Refining a minibinder against endoribonuclease YbeY

The binder covers a mixed surface on endoribonuclease YbeY from Alphaproteobacteria: several strands bearing acidic and nonpolar side chains, a helix on one side and hydrophobic loops on the other. The 64-residue minibinder lays its third helix across this surface, with its first helix alongside.

Target sequence: MLDIDISLEAGDWGDESALLAIARAAAEATLEQFDFADDQASELSLLFTDDAHIQALNAQWRSKDKPTNVLSFPAFDIGSEEELPPMLGDIVLARETILREAALENKPLEHHLTHLIVHGLLHLLGFDHETEDEAEEMEALERVVLAKLAIPDPYD

Starting binder: RRERFRRWLRALIEMARRLGNEEKLSFILAVYNDEDGDYDDEATQERLMRMQRELLREFLRQSR

Here is the predicted structure of the unmutated complex.
């Protein structure tokens, strides 16, 4: 069971219940790819903001003074390493960049947002894309998850 | 592993210091300096995980 916390920090993101529906669908589909027990409880935090605020975070924590679409901050639990941690962490999303990307790729905002939440969640689960092999593995998983949600392959 | 946990705590300490959040900084430092594992209970872990969310929110609100 996954508890999802949404914070509307900046930018006009519209209806919170719509964002929650998107986030829940993305998270459930992602977690289905892994052998976690159905009775495990965890929490996910989504922070919706804008380009300026995410740029400040990016500069502070990634040494990159520029906007980005999404940043992920994994939480850590020193308990059992074979279980889902009580909290996965935080995903921060930037409105203007996400809107621009959806328009440039001619895709619905909902599809693009769903993809970015899946992407951020995989980061919280320990995936990365620093190398080509890591990127291919992560992208393959994203495709499988998005296909379950009837979202076209974002990498074709 | 214990080294990854300490690395995470160092990131939280840095965030709390930059924000001037003395209360959270004091707590995180107490956990960080705990050599005997006295802070390994579930309540402490939950508090630390929620502190990351709180510090991120505080950072975002100060950047406005």

All structures and outcomes here come from computational prediction, and none is a laboratory measurement. Binder residues are identified by position, while names such as W61 always belong to the target. Each round is compared with the current lead, initially the starting binder, and changes several residues together, so explanations are inferences.

Round 1 changes Q to M at position 45, beside target I78, and L to I at position 60, which rests against E9, L47, T49, H53 and L57. The modelled interaction gets weaker. The methionine meets F76 instead, while the isoleucine loses L47, T49 and a backbone hydrogen bond to H53. Branching close to the backbone may fit this site differently, though either substitution could be responsible.

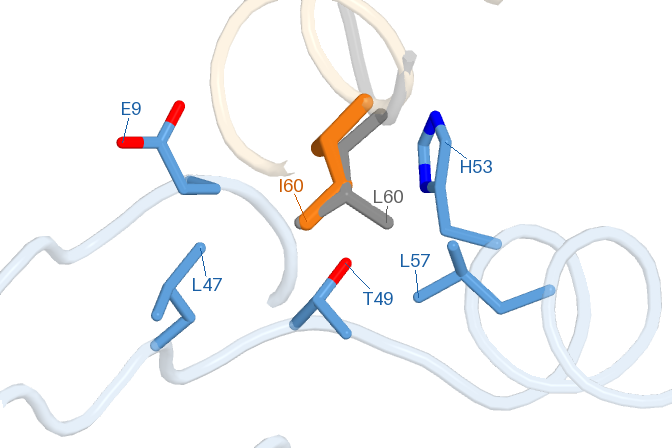
L to I at position 60 near E9, L47, T49, H53 and L57, with the old side chain gray, the new one orange and target residues blue. Dashes in these pictures mark polar contacts in a single prediction; the text follows the consensus of the predictions, so the two can differ.

Round 2 tries R to E at position 18, which hydrogen-bonds to target Q60, and Q to A at position 52, which hydrogen-bonds to D90 and the backbone of F73. Predicted affinity decreases sharply, and the model cannot place the binder reliably. Alanine has no side-chain group to make those bonds, a plausible cause, although the charge reversal may also contribute.

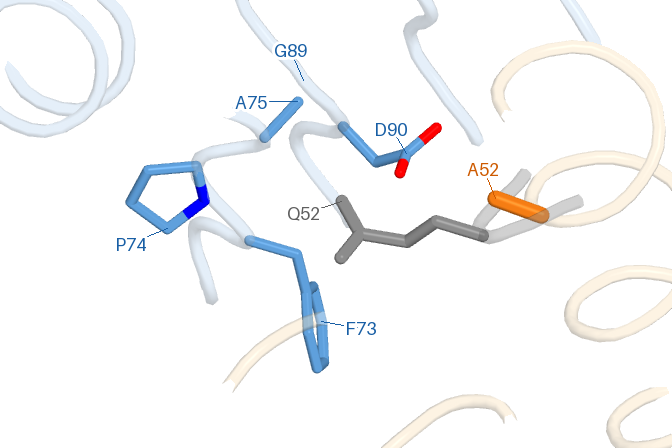
Q to A at position 52, with target F73, P74, A75, G89 and D90.

Round 3 pairs E to R at position 14, which only grazes target Q60, with Q to I at position 52, the partner of F73 and D90. Computed binding goes down, and the binder's placement is again uncertain. Isoleucine offers more bulk than alanine but no side-chain hydrogen bonds either. The two rounds together suggest that this site needs the glutamine's amide.

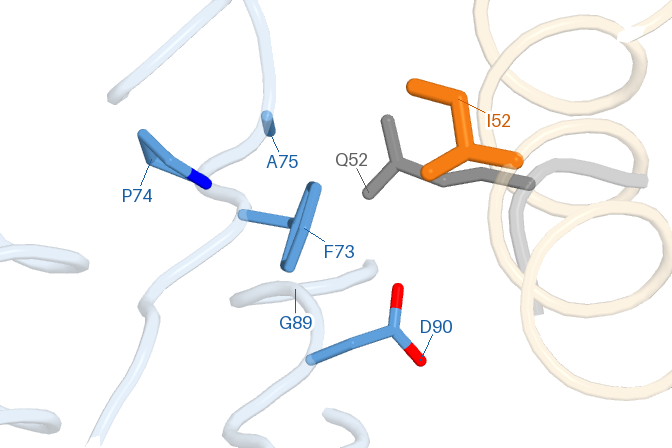
Q to I at position 52, with target F73, P74, A75, G89 and D90.

Round 4 changes F to R at position 5, against target F76 and I78; M to R at position 49, against A75, D77, P86 and M87; and L to M at position 60, between the strands and the helix. The combination is predicted to impair binding. The arginines lose I78 and D77 respectively, and the methionine loses L47 and the bond to H53. Placing charges against largely nonpolar loops is a likely cost.

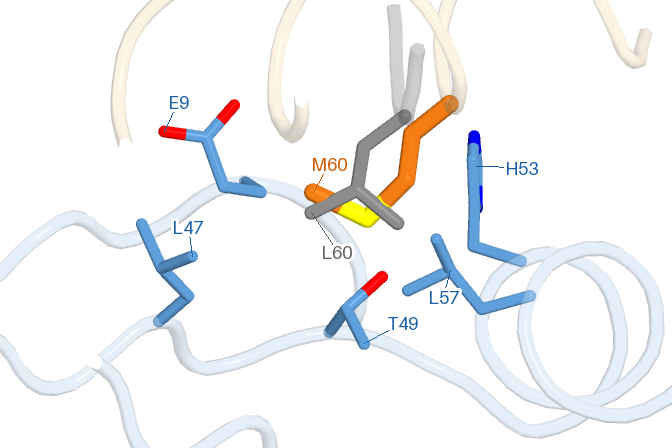
L to M at position 60, with target E9, L47, T49, H53 and L57.

Round 5 substitutes M to I at position 15, next to target W61, and R to F at position 57, which forms a salt bridge with D5, hydrogen-bonds to S7 and touches L47. This pair is predicted to destabilize the complex. The isoleucine keeps W61 and adds Q60. The phenylalanine lies against S7, E9 and L47, but its ring cannot replace the arginine's polar bonds, which probably matters on this acidic patch.

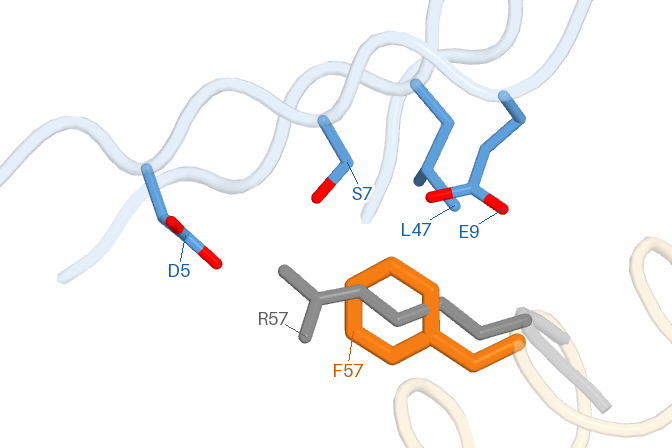
R to F at position 57, with target D5, S7, E9 and L47.

Round 6 makes three substitutions around target W61: A to S at position 11, which scarcely reaches it; M to Q at position 15, which leans on it; and F to V at position 59, which also covers A56, L57 and Q60. Predicted affinity decreases. The serine stays peripheral and the glutamine hydrogen-bonds to Q60, but the valine loses A56 and W61. It may be too short to offer W61 either packing or a polar partner.

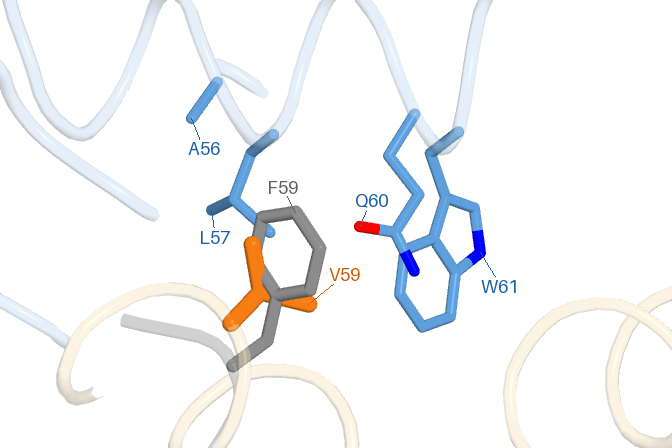
F to V at position 59, with target A56, L57, Q60 and W61.

Round 7 changes M to A at position 49, against the target's loops; F to Q at position 59, against its helix from A56 to W61; and L to V at position 60, which spans from E9 and L47 to H53 and L57. The modelled interaction gets stronger, and this design becomes the current lead. The alanine touches only M87, and the valine keeps E9 and H53, including the backbone bond. The glutamine retains L57 and hydrogen-bonds to Q60 and W61. Those bonds may help, or smaller side chains may let the helix settle better, as positions 42 and 46 now reach P86 and M87.

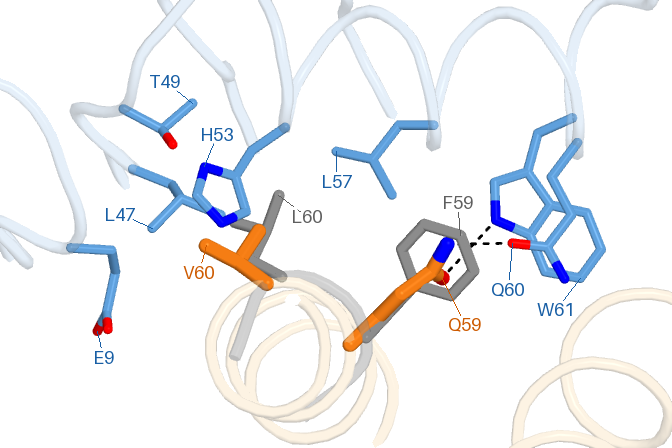
L to V at position 60 and F to Q at position 59, with target E9, L47, T49, H53, L57, Q60 and W61.

Round 8 tries E to D at position 46, beside target M87; Q to K at position 59, bonded to Q60 and W61; and V to W at position 60, against E9 and H53. Computed binding goes down steeply, with no dependable bound arrangement. Tryptophan may be too large for the space, and lysine cannot accept a hydrogen bond as glutamine can.

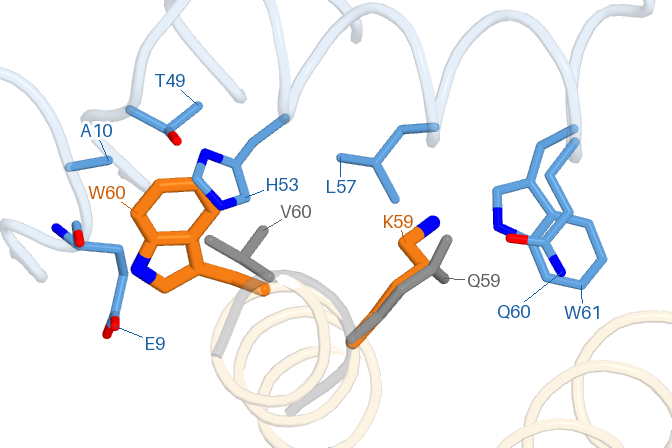
V to W at position 60 and Q to K at position 59, overlaid on the earlier design's pose, with target E9, A10, T49, H53, L57, Q60 and W61.

Round 9 combines W to M at position 8, which lies on target A75 and F76, with R to Q at position 53, which touches S45 and forms salt bridges with D5 and E43. The pair is predicted to impair binding severely, and the model settles on no clear placement. Losing a broad aromatic face or a charge between acidic residues could each account for this.

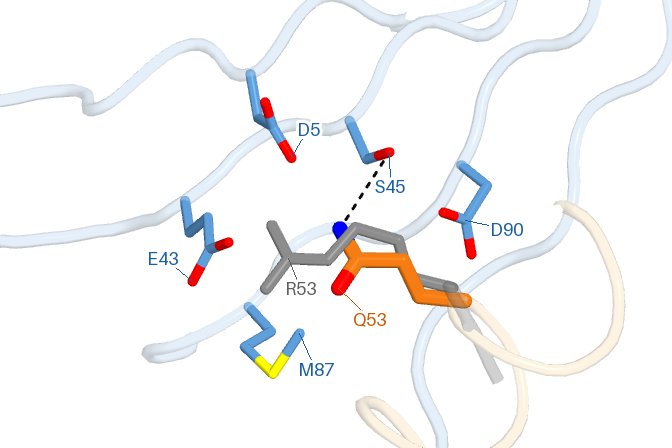
R to Q at position 53, with target D5, E43, S45, M87 and D90.

Round 10 changes R to A at position 18, against target Q60, and E to V at position 46, against M87. Predicted affinity increases, and both substitutions enter the current lead. The alanine hardly reaches Q60, while the valine sits against P86. Elsewhere, position 4 gains a salt bridge with D77 and position 12 meets W61. A nonpolar side chain plausibly suits the P86 and M87 loop better than a carboxylate does. The arginine's dispensability here also points toward position 52 as the trouble in round 2.

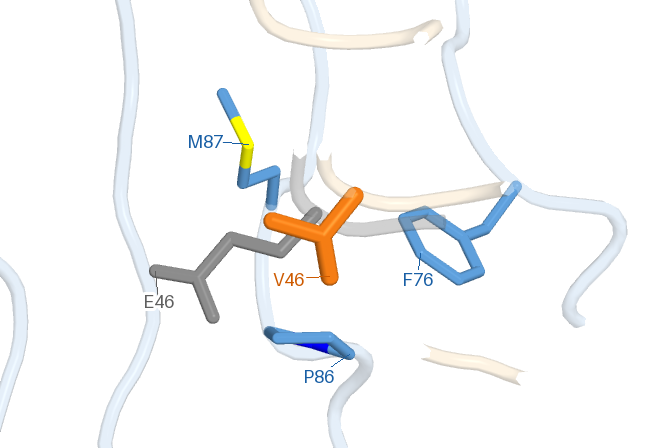
E to V at position 46, with target F76, P86 and M87.

Round 11 tests Q to Y at position 45, now beside target F76; V to A at position 46, on P86; and R to Y at position 61, which forms a salt bridge with E9. The modelled interaction gets much weaker. The tyrosine at position 45 touches I78, but the other two new residues make only glancing contact, with M87 and E9 respectively. Losing nonpolar cover on the loop together with a charge pair may explain the drop.

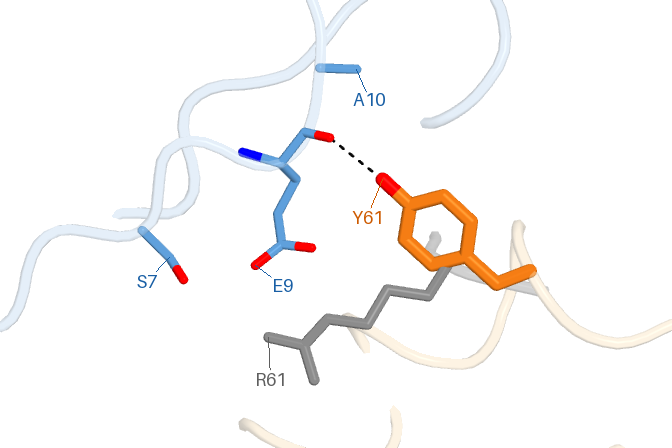
R to Y at position 61, with target S7, E9 and A10.

Round 12 makes L to F at position 56, nestled among target L57, F73 and D90, and R to K at position 64, which just brushes H53. Computed binding goes down markedly, and no trustworthy pose emerges. The terminal substitution is conservative, so the likelier cause is a rigid ring crowding a site that accommodates leucine.

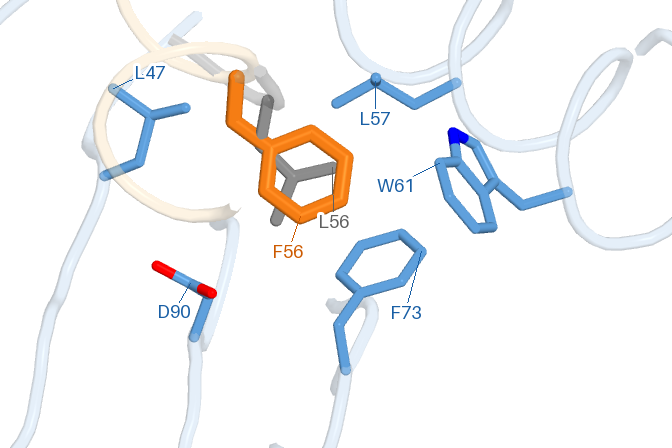
L to F at position 56, with target L47, L57, W61, F73 and D90.

Round 13 changes L to N at position 56, in that same site, and R to K at position 57, which engages target D5, S7, S45 and L47. These are predicted to destabilize the complex greatly. The asparagine hydrogen-bonds to W61 and D90, but position 52 loses its own bond to D90. The lysine keeps the D5 salt bridge while losing the bonds to S45 and the D5 backbone. New hydrogen bonds may be poor compensation when they displace existing ones and put a polar group among hydrophobic neighbours.

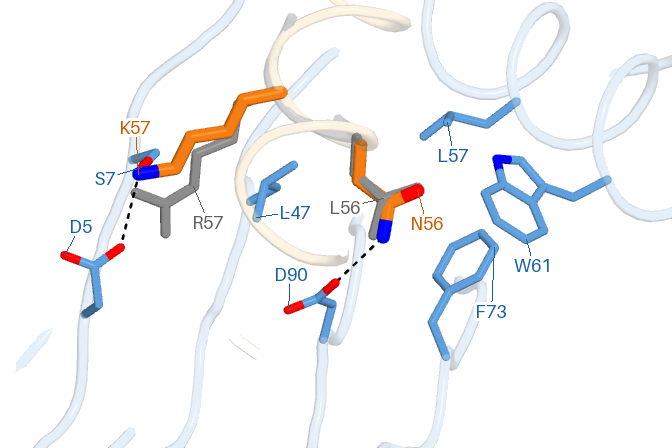
R to K at position 57 and L to N at position 56, with target D5, S7, L47, L57, W61, F73 and D90.

Round 14 swaps acid and amide: E to Q at position 42, on target P86, and Q to E at position 59, which in the current lead touches L57. Predicted affinity decreases. Both residues keep the same partners, so the contacts do not explain the result.

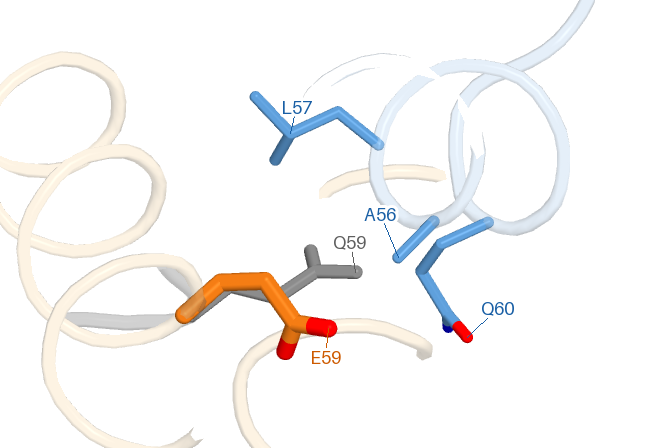
Q to E at position 59, with target A56, L57 and Q60.

Round 15 tries V to M at position 60, against target E9 and H53, and R to N at position 61, the salt-bridge partner of E9. Computed binding stays about level, and the current lead is retained. The methionine adds T49 and L57 but loses the backbone bond to H53, while the asparagine all but leaves E9. Extra packing may offset these losses, or the salt bridge may matter little, which would shift suspicion in round 11 toward positions 45 and 46.

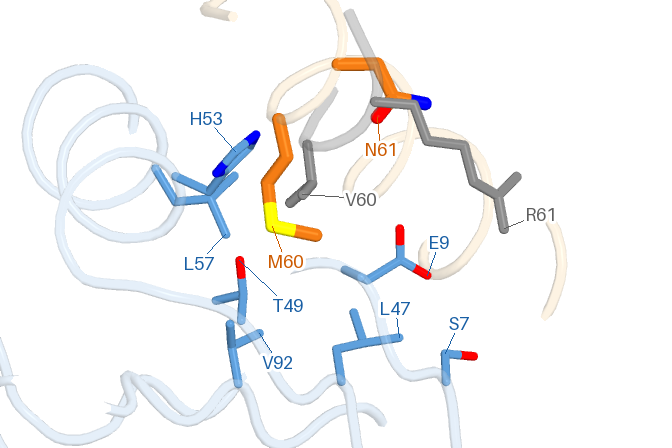
V to M at position 60 and R to N at position 61, with target S7, E9, L47, T49, H53, L57 and V92.

Round 16 changes A to S at position 49, on target M87; R to F at position 50, which touches M87 and forms a salt bridge with E43; and R to E at position 64, at the fringe of H53. The set is predicted to impair binding heavily. The serine keeps M87, the phenylalanine meets E43 and M87 without a charge pair, and the glutamate lies near E9. Removing positive charge and adding negative charge probably suits this acidic surface poorly.

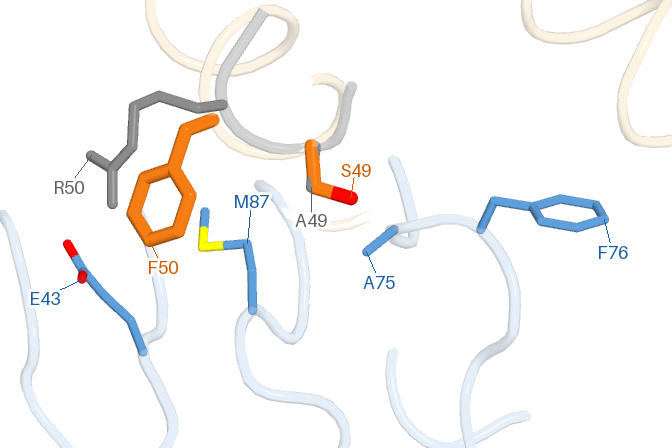
A to S at position 49 and R to F at position 50, with target E43, A75, F76 and M87.

Round 17 pairs R to H at position 4, whose salt bridge is with target D77, and R to I at position 53, which bridges D5 and E43. The modelled interaction gets far weaker, and the binder's location becomes doubtful. As in round 9, position 53 loses its charge, and an isoleucine would leave those carboxylates facing a nonpolar group.

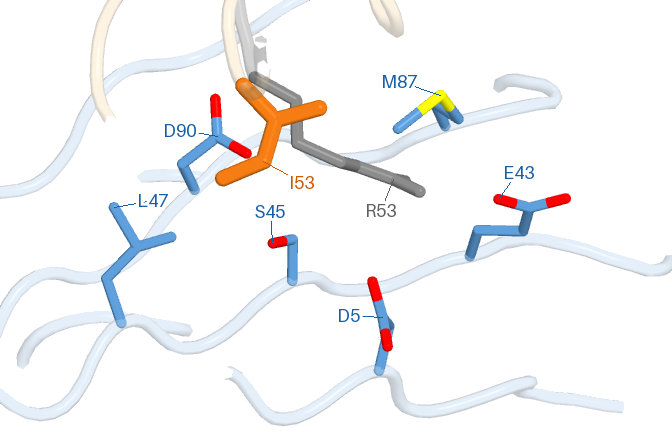
R to I at position 53, with target D5, E43, S45, L47, M87 and D90.

Round 18 makes R to E at position 4, again the partner of target D77, and A to P at position 11, against W61. Predicted affinity increases substantially, giving a new current lead. The glutamate gives up the salt bridge and lies against F76, while the proline only skims W61. Positions 5 and 8 regain F76, and the tryptophan at position 8 hydrogen-bonds to the backbone of P74. Proline often bends a helix and may reseat this one against the loop, though neither substitution is tested alone. The D77 salt bridge appears expendable, which makes position 53 the likelier cause in round 17.

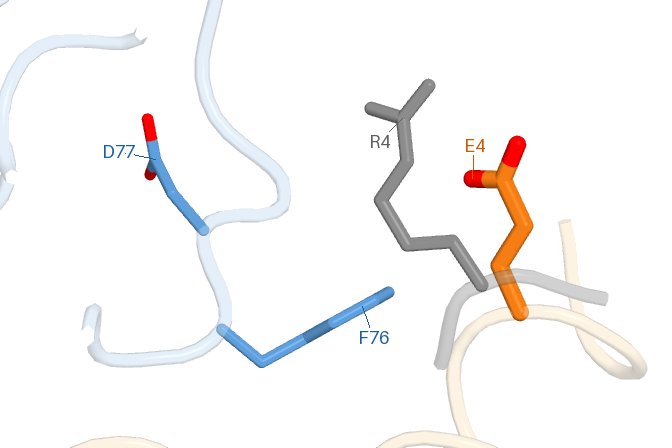
R to E at position 4, with target F76 and D77.

Round 19 changes L to M at position 12, on target W61; Q to E at position 45, on I78; and R to K at position 53, between D5 and E43. Computed binding goes down sharply, and the model finds no convincing placement. Lysine keeps the charge but lacks arginine's broad, forked end, which may be needed to engage both acids. A new carboxylate beside I78 could also contribute.

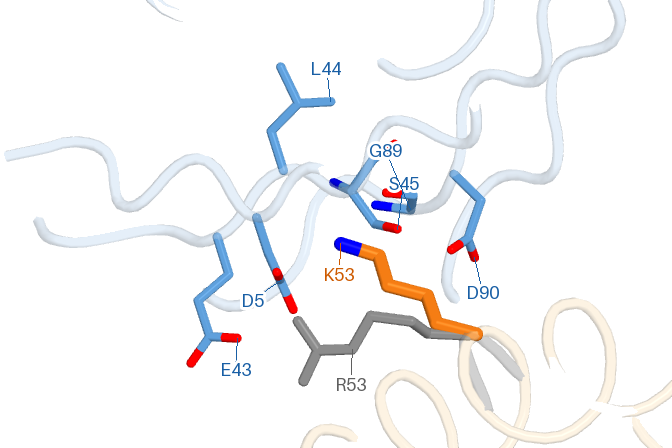
R to K at position 53, overlaid on the earlier design's pose, with target D5, E43, L44, S45, G89 and D90.

The best design overall is that of round 18, which also carries the substitutions from rounds 7 and 10. Its interface is predicted with confidence, and its modelled interaction is much stronger than that of the starting binder.

Final binder: RREEFRRWLRPLIEMARALGNEEKLSFILAVYNDEDGDYDDEATQVRLARMQRELLREQVRQSR

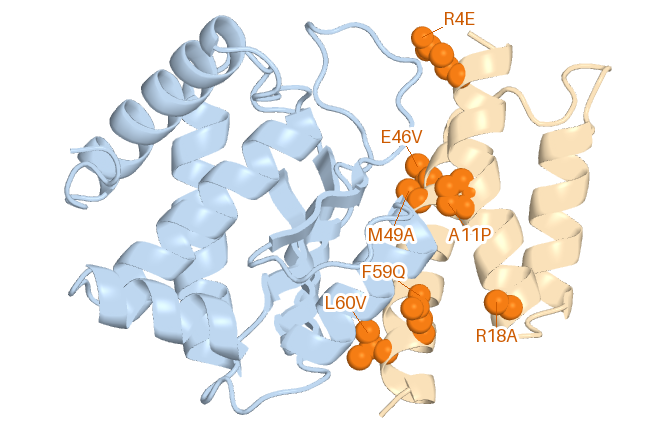
The whole final complex, with the target pale blue, the binder pale orange and side chains that differ from the start as orange spheres.

The predictions favor a binder whose third helix presents arginines to the target's acidic strands: at position 53 for D5 and E43, at position 50 for E43, and at position 57 for D5 and S45. They also favor glutamine at position 52, bonding to D90 and the F73 backbone, and leucine at position 56, against F73 and W61. Around this centre, the preferred design has glutamine at position 59 beside W61, valine at position 60 beside H53, and small nonpolar residues at positions 46 and 49 on the P86 and M87 loop. Its first helix covers F76 with aromatic residues at positions 5 and 8, and carries glutamate at position 4 together with proline at position 11.

With the caution that every substitution is tested in combination, the predictions argue against replacing the central arginines, even with lysine, removing the amide at position 52, putting large rings at positions 56 or 60, and adding charge at position 59. Outlying salt bridges to D77 and E9 appear easier to give up.